Q: A tryptophan sits in a loop of this target, at a site it shares with a methionine and several arginines. The target is a DUF317 domain-containing protein from Actinomycetes, or possibly one domain of it, and the binder is a 71-residue minibinder.

Target sequence: MPADAPLTRSSFRKLSRITAPQQLPELPERHWTDAELTRVRRGVRARGMDERWHVFAEDDTVFVHRSWSGHGIYEVTFAPVTEDGSEDGGGWRIASAVVEADPQRYRSRGAEFERVTLELVLSAAVLGEPAEELRARQEKLLALPADGLPGSP

Starting binder: HPYIRRRIRLLRRLRRLLRRRRNVRQRRRRQAAEGGDEEIEQQLEEEEDEIDQEIDQVLDQLEPFMFFFHA

The two are predicted to dock like this:
Amino acid sequence: MPADAPLTRSSFRKLSRITAPQQLPELPERHWTDAELTRVRRGVRARGMDERWHVFAEDDTVFVHRSWSGHGIYEVTFAPVTEDGSEDGGGWRIASAVVEADPQRYRSRGAEFERVTLELVLSAAVLGEPAEELRARQEKLLALPADGLPGSP
Amino acid sequence: HPYIRRRIRLLRRLRRLLRRRRNVRQRRRRQAAEGGDEEIEQQLEEEEDEIDQEIDQVLDQLEPFMFFFHA
Repeated sequence: MPADAPLTRSSFRKLSRITAPQQLPELPERHWTDAELTRVRRGVRARGMDERWHVFAEDDTVFVHRSWSGHGIYEVTFAPVTEDGSEDGGGWRIASAVVEADPQRYRSRGAEFERVTLELVLSAAVLGEPAEELRARQEKLLALPADGLPGSP
Repeated sequence: HPYIRRRIRLLRRLRRLLRRRRNVRQRRRRQAAEGGDEEIEQQLEEEEDEIDQEIDQVLDQLEPFMFFFHA
């Protein structure tokens, strides 16, 4: 399929930035190839009710928003895998991420849930992978009582 | 079953929100076509944004029920 220009913040009608950023205590450990990060930077626009995420990038920061409200939920910073150990032309890791802590905008279900959800969004919603293990893990976490992140109400 | 009743209530609320959203968007189109008042346009935009926020909240609550179809 022909590549469209990467989505930007202005590609969406009305987005709102995270108002109460909280560092994620657990990050996805996946390493991403240069090609995968290029696809993530292109972003995704939710189409229809069952697609919940808008994704776009600015430099090495990827923004993940709920599709209807436009509320920012995650901001993810990628960094290259260490120069010294990379023989395959590098690769990328998630170096840090924040999640919205305002419960009127997003109610977190705890550190593991957010780690799994973030990886699932990038792997499935953006890259189009089946992500069956991540989906199964998320489903198990949805069945448990929500713990929230430190400082949540 | 409690999940079924909650799922039904959430879906009814979602349908009502989508109807309200459609009505607000029609009103916004009429205002734009008639050279609408800036204050009225702002009020309609705020109403649509509130509806969209409620839609995401309902979809968040539906999420546990929507993932069960993989078996």

How do they meet?

A: All the structures and binding effects here are computed predictions, and none is a measurement. The tryptophan, target W68, lies against L18 and R21 from the binder's first helix and D52, I55, D56 and L59 from its second. Acidic residues along that second helix form salt bridges with target R13, K14, R52 and R66.

Q: The first design mutates the binder from D to A at position 52, Q to E at position 61 and F to S at position 67. What happens?

A: The modelled interaction stays about the same, so the mutations are dropped. Binder A52 loses the salt bridge to target R13 and only grazes W68 and S69, while S67, in the binder's tail, gains a hydrogen bond to target E139. Position 61 has no lasting contact either way. The gain may offset the loss.

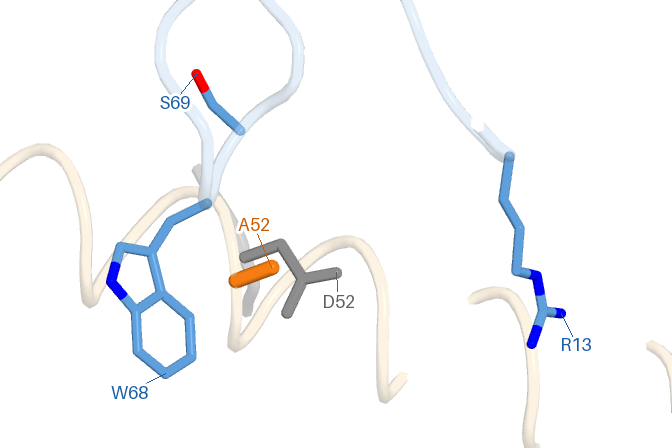
D to A at position 52 beside target R13, W68 and S69, with the old side chain gray, the new one orange and target residues blue. Each close-up shows one of several predicted models, with close polar atoms joined by dashes; the description keeps to bonds found in a majority of the models.

Q: What about D to L at position 52, Q to T at position 57 and P to L at position 64?

A: By the model, this design is about as likely to bind, and it is not kept. Binder L52 rests against target W68 without the salt bridge, and T57 loses a faint contact with target Q104. The binder shifts, making backbone hydrogen bonds from L64 to target R52 and from F65 to target W53, which may compensate.

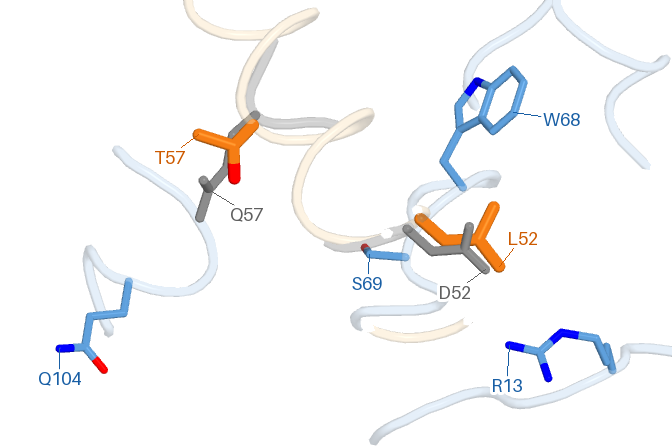
D to L at position 52 and Q to T at position 57, with target R13, W68, S69 and Q104.

Q: And A to V at position 71?

A: Predicted binding is essentially unchanged. Neither side chain holds a contact from the tip of the binder's tail, and the starting sequence remains the best design so far.

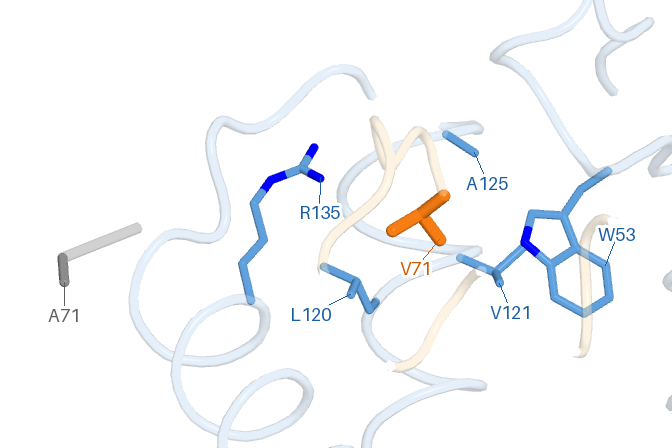
A to V at position 71, with the old binder overlaid on the new pose and target W53, L120, V121, A125 and R135.

Q: What comes of P to A at position 2, D to A at position 52 and H to G at position 70?

A: The modelled interaction gets weaker. Binder position 52 loses its salt bridge to target R13, position 70 stops brushing target R135 and E139, and position 2 has no stable contact before or after. This design alone cannot separate their effects.

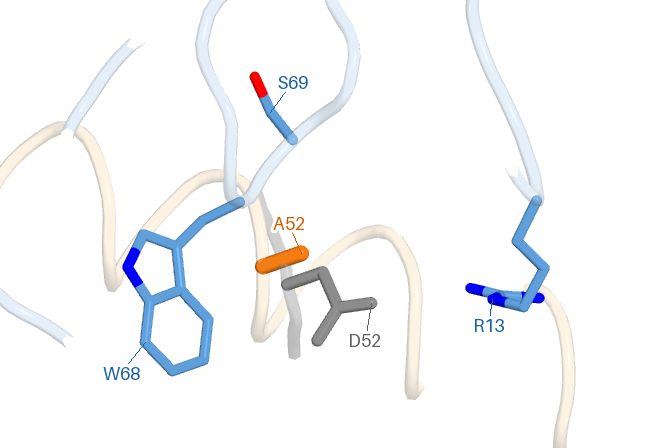
D to A at position 52, with target R13, W68 and S69.

Q: What does D to A at position 52 do alone?

A: It makes the design less likely to bind, by the model. The aspartate pairs with target R13 and lies against W68, whereas alanine is uncharged and hardly reaches the ring. Those losses probably explain the drop, and could account for the previous one too.

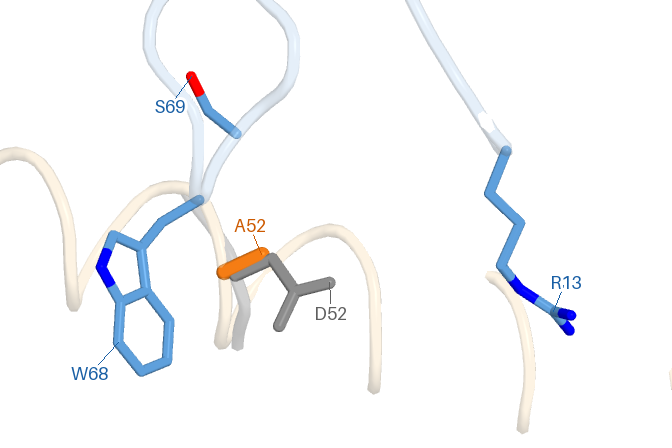
Target R13, W68 and S69 around the mutation of D to A at position 52.

Q: How does L to W at position 18 fare?

A: The modelled interaction gets much weaker. Binder L18, on the first helix, nestles against target M49 and W68, and with tryptophan there the binder has no reliable placement. Both side chains are hydrophobic, so the likely problem is bulk.

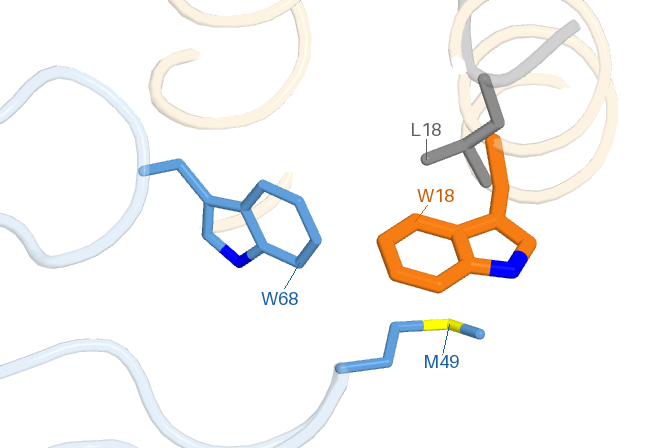
L to W at position 18, with target M49 and W68.

Q: What about L to V at position 59, D to S at position 60 and F to D at position 67?

A: Binding becomes far less likely, by the model, and the new contacts are too uncertain to describe. In the starting binder, L59 lies against target R52 and W68, D60 pairs with target R52 and R66, and F67 has no lasting contact. A shorter hydrophobic side chain at 59 and a missing charge at 60 could each contribute.

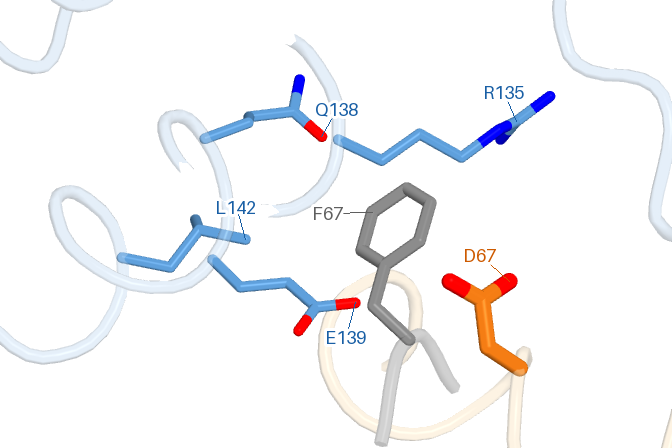
F to D at position 67, with the variant overlaid on the earlier pose beside target R135, Q138, E139 and L142.

Q: And H to G at position 70 by itself?

A: The modelled interaction gets much weaker, with no dependable pose. Binder H70 only skims target R135 and E139, so the contacts do not explain so large a drop, especially as the earlier design containing this mutation suffers less.

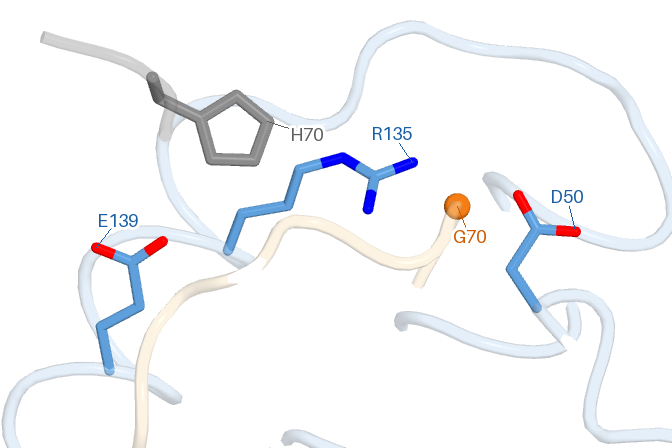
H to G at position 70, with the variant overlaid on the earlier pose beside target D50, R135 and E139.

Q: What follows from E to D at position 48, D to Y at position 56 and F to E at position 67?

A: This design is far less likely to bind, by the model, and cannot be placed with confidence. Of the binder residues replaced, D56 is by far the most engaged, forming a salt bridge with target R52 and hydrogen bonds with S69 and the backbone of W68. A bulky, neutral tyrosine probably cannot stand in for that small carboxylate, though the other mutations may matter too.

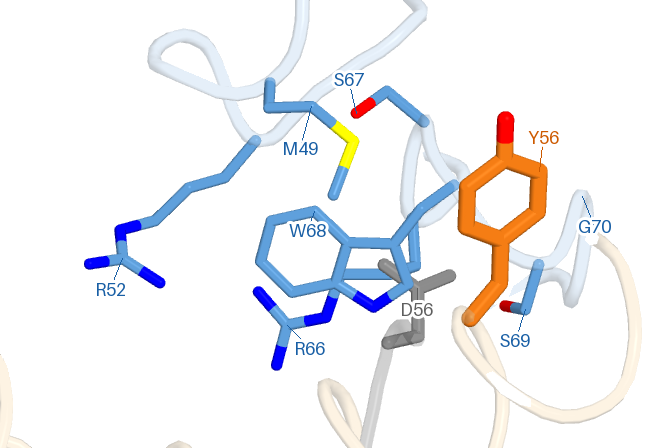
D to Y at position 56, with target residues including R52, R66, W68 and S69.

Q: Suppose the mutations are R to T at position 28, D to L at position 52 and D to I at position 56?

A: Again the modelled interaction gets much weaker, and no clear pose emerges. Replacing binder R28 removes a positive charge near target R13, which should ease repulsion, but the acids that pair with target R13 and R52 go too. Leucine at 52 is tolerated in an earlier combination, so suspicion falls on position 56, without proof.

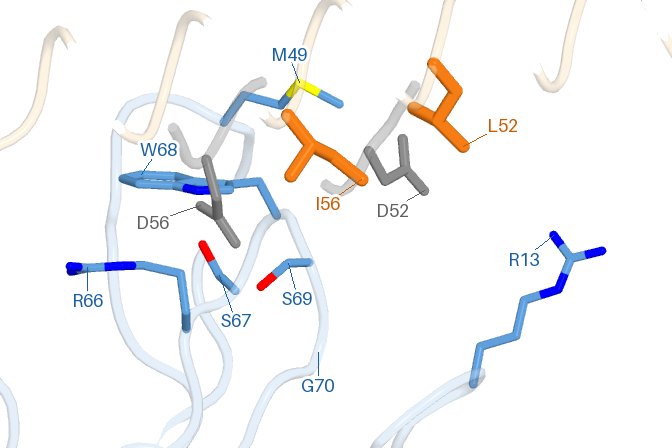
D to I at position 56 and D to L at position 52, with target residues including R13, R66, W68 and S69.

Q: What about R to H at position 21, L to F at position 59 and H to G at position 70?

A: The modelled interaction gets stronger, and all three mutations carry forward in the new best design so far. Binder F59 keeps the leucine's contacts with target R52 and W68 and also reaches M49 and D50. Binder H21 lies against target W68 as the arginine does, and G70 has no stable contact. Elsewhere, binder E48 settles against target R13, and binder D56 gains a salt bridge to target R66. The broader aromatic surface at 59 is a plausible cause, but no design isolates it.

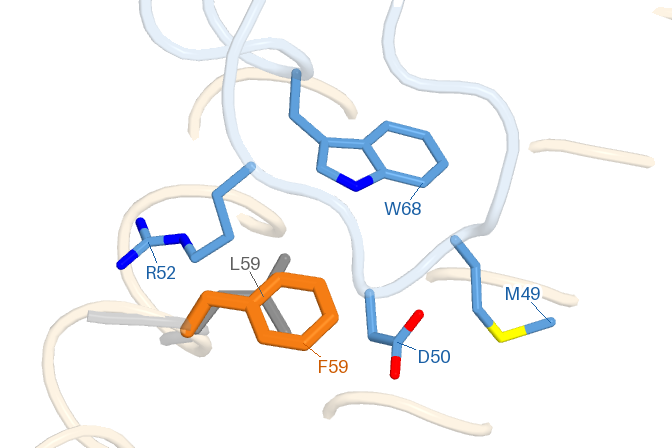
L to F at position 59, with target M49, D50, R52 and W68.

Q: From there, what do L to P at position 18, I to K at position 55 and D to L at position 60 do?

A: They make binding far less likely, by the model, leaving no trustworthy pose. Proline can disrupt the binder helix where it meets target M49 and W68, lysine puts a charge where isoleucine covers target W68, and leucine cannot form salt bridges with target R52 and R66. Any of these could be responsible.

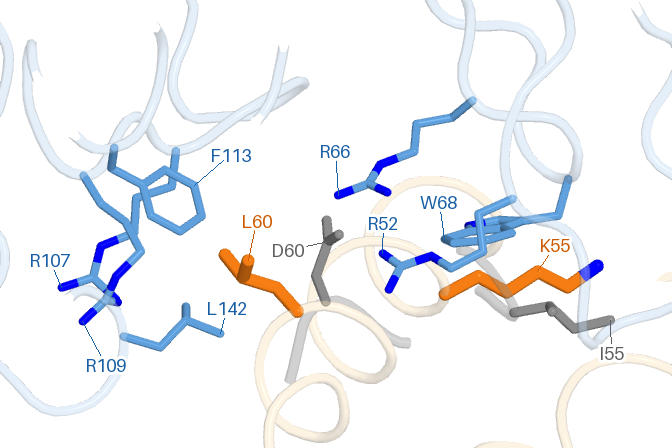
D to L at position 60 and I to K at position 55, with target residues including R52, R66 and W68.

Q: And I to S at position 55?

A: The modelled interaction gets much weaker, and the binder's placement becomes uncertain. Binder I55 presses a branched hydrocarbon against target W68. A small, polar serine presumably leaves that part of the ring poorly covered.

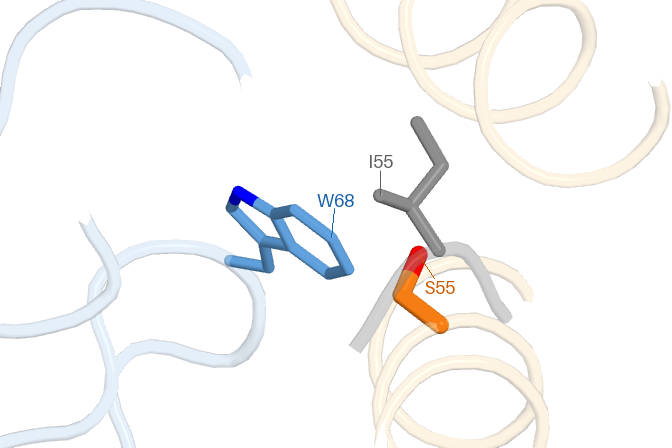
I to S at position 55, beside target W68.

Q: How about H to K at position 21?

A: By the model, the design is much less likely to bind. Lysine still touches target W68, but the pose moves and binder E48 loses its packing and salt bridge with target R13. Positive charge alone seems an unlikely reason, since the starting design has arginine here. The flat groups of histidine and arginine may suit the ring better.

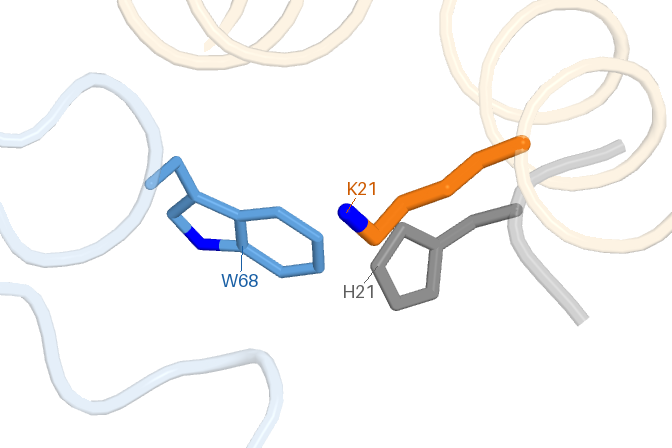
H to K at position 21, beside target W68.

Q: What does E to Q at position 48 do?

A: It makes the modelled interaction much weaker. Binder E48 forms a salt bridge with target R13, whereas Q48 holds no contact and the binder adopts a different pose. The side chains are nearly the same size, which points to the charge as what matters.

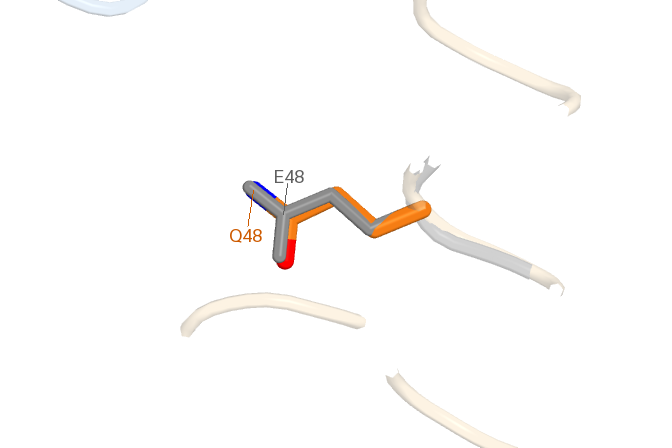
E to Q at position 48, with the old binder overlaid on the new pose and no target residue near enough to draw.

Q: And Q to L at position 53?

A: The design is more likely to bind, by the model, so L53 joins the best design so far. Both glutamine and leucine only lightly touch target S69 and H71, so the contacts do not explain the gain. Leucine favors helices and might steady the binder's second one.

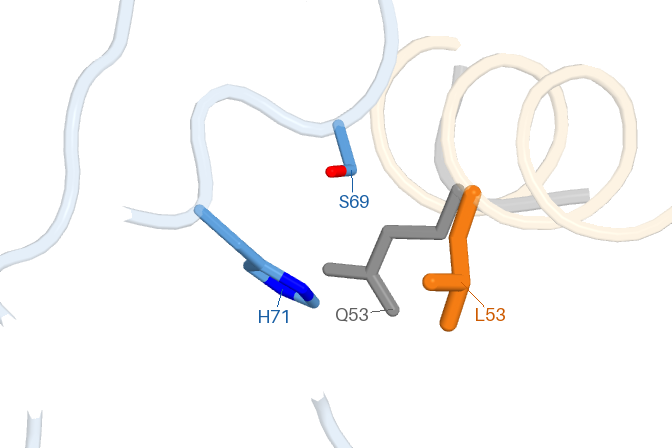
Q to L at position 53, with target S69 and H71.

Q: What happens with E to A at position 50?

A: The modelled interaction holds roughly level, and the mutation is not kept. Binder R25 comes near the like-charged target R13, but position 50 has no lasting contact with either side chain, which may be why this acid is dispensable.

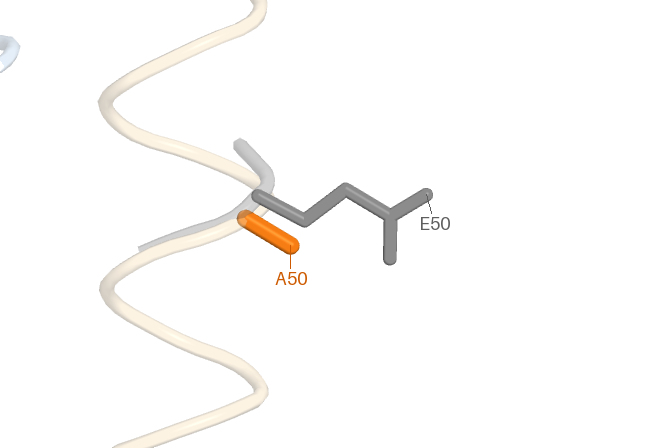
E to A at position 50, with no target residue near enough to draw.

Q: What does D to A at position 52 do in the best design so far?

A: The modelled interaction gets weaker. Here binder D52 pairs with both R13 and K14 of the target, and alanine keeps only the contact with target W68. As the binder shifts, its D49 loses a salt bridge to target R13 and its D56 loses one to target R52. A new pairing of binder E45 with target K14 apparently does not make up for this.

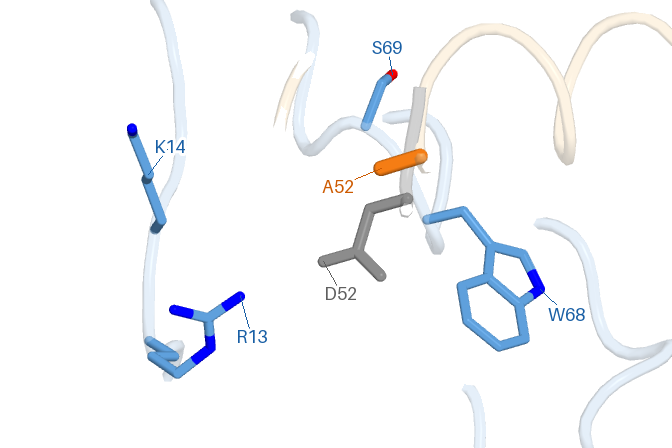
D to A at position 52, with target R13, K14, W68 and S69.

Q: What about R to M at position 28, I to E at position 55 and F to V at position 69?

A: Binding is far less likely, by the model, and no reliable pose remains. Glutamate replaces the binder's hydrophobic contact with target W68 by a charge, so the drop fits the results with serine and lysine at 55. Binder R28 sits near target R13 and binder F69 has no stable contact, but effects from changing them cannot be excluded.

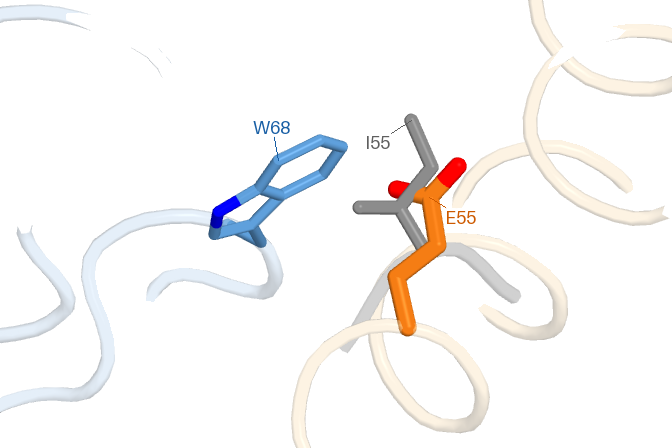
I to E at position 55, beside target W68.

Q: Which design is best overall?

A: It carries R to H at position 21, Q to L at position 53, L to F at position 59 and H to G at position 70. Its modelled interaction is much stronger than the starting design's, and its interface is predicted with confidence.

Final binder: HPYIRRRIRLLRRLRRLLRRHRNVRQRRRRQAAEGGDEEIEQQLEEEEDEIDLEIDQVFDQLEPFMFFFGA

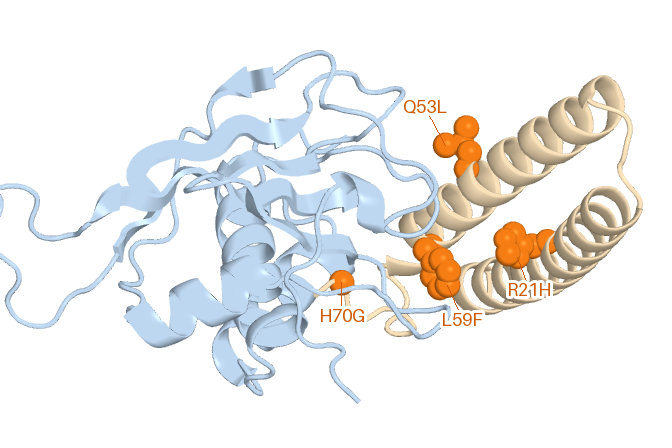
The whole final complex, with the target pale blue, the binder pale orange and side chains that differ from the start as orange spheres.

Q: So what does this target want from a binder?

A: The predictions favor a fitted, largely hydrophobic cover for target W68. On the binder, that means leucine at 18, isoleucine at 55, a flat side chain such as histidine at 21, and phenylalanine at 59, although the last two improve the prediction only as part of a combination.

Around that cover, they favor acids facing the target's positive charges. Binder E48, D49 and D52 meet the patch formed by target R13 and K14. Binder D56 and D60 pair with target R52 and R66, and binder E63 with target R52 and R109. Single mutations support the acids at 48 and 52, while the case for the others rests on contacts or combined mutations. Leucine is also favored at binder position 53, for unclear reasons.

The predictions argue against tryptophan at binder position 18, lysine at 21, polar or charged side chains at 55, and removing the acids that face the target's arginines.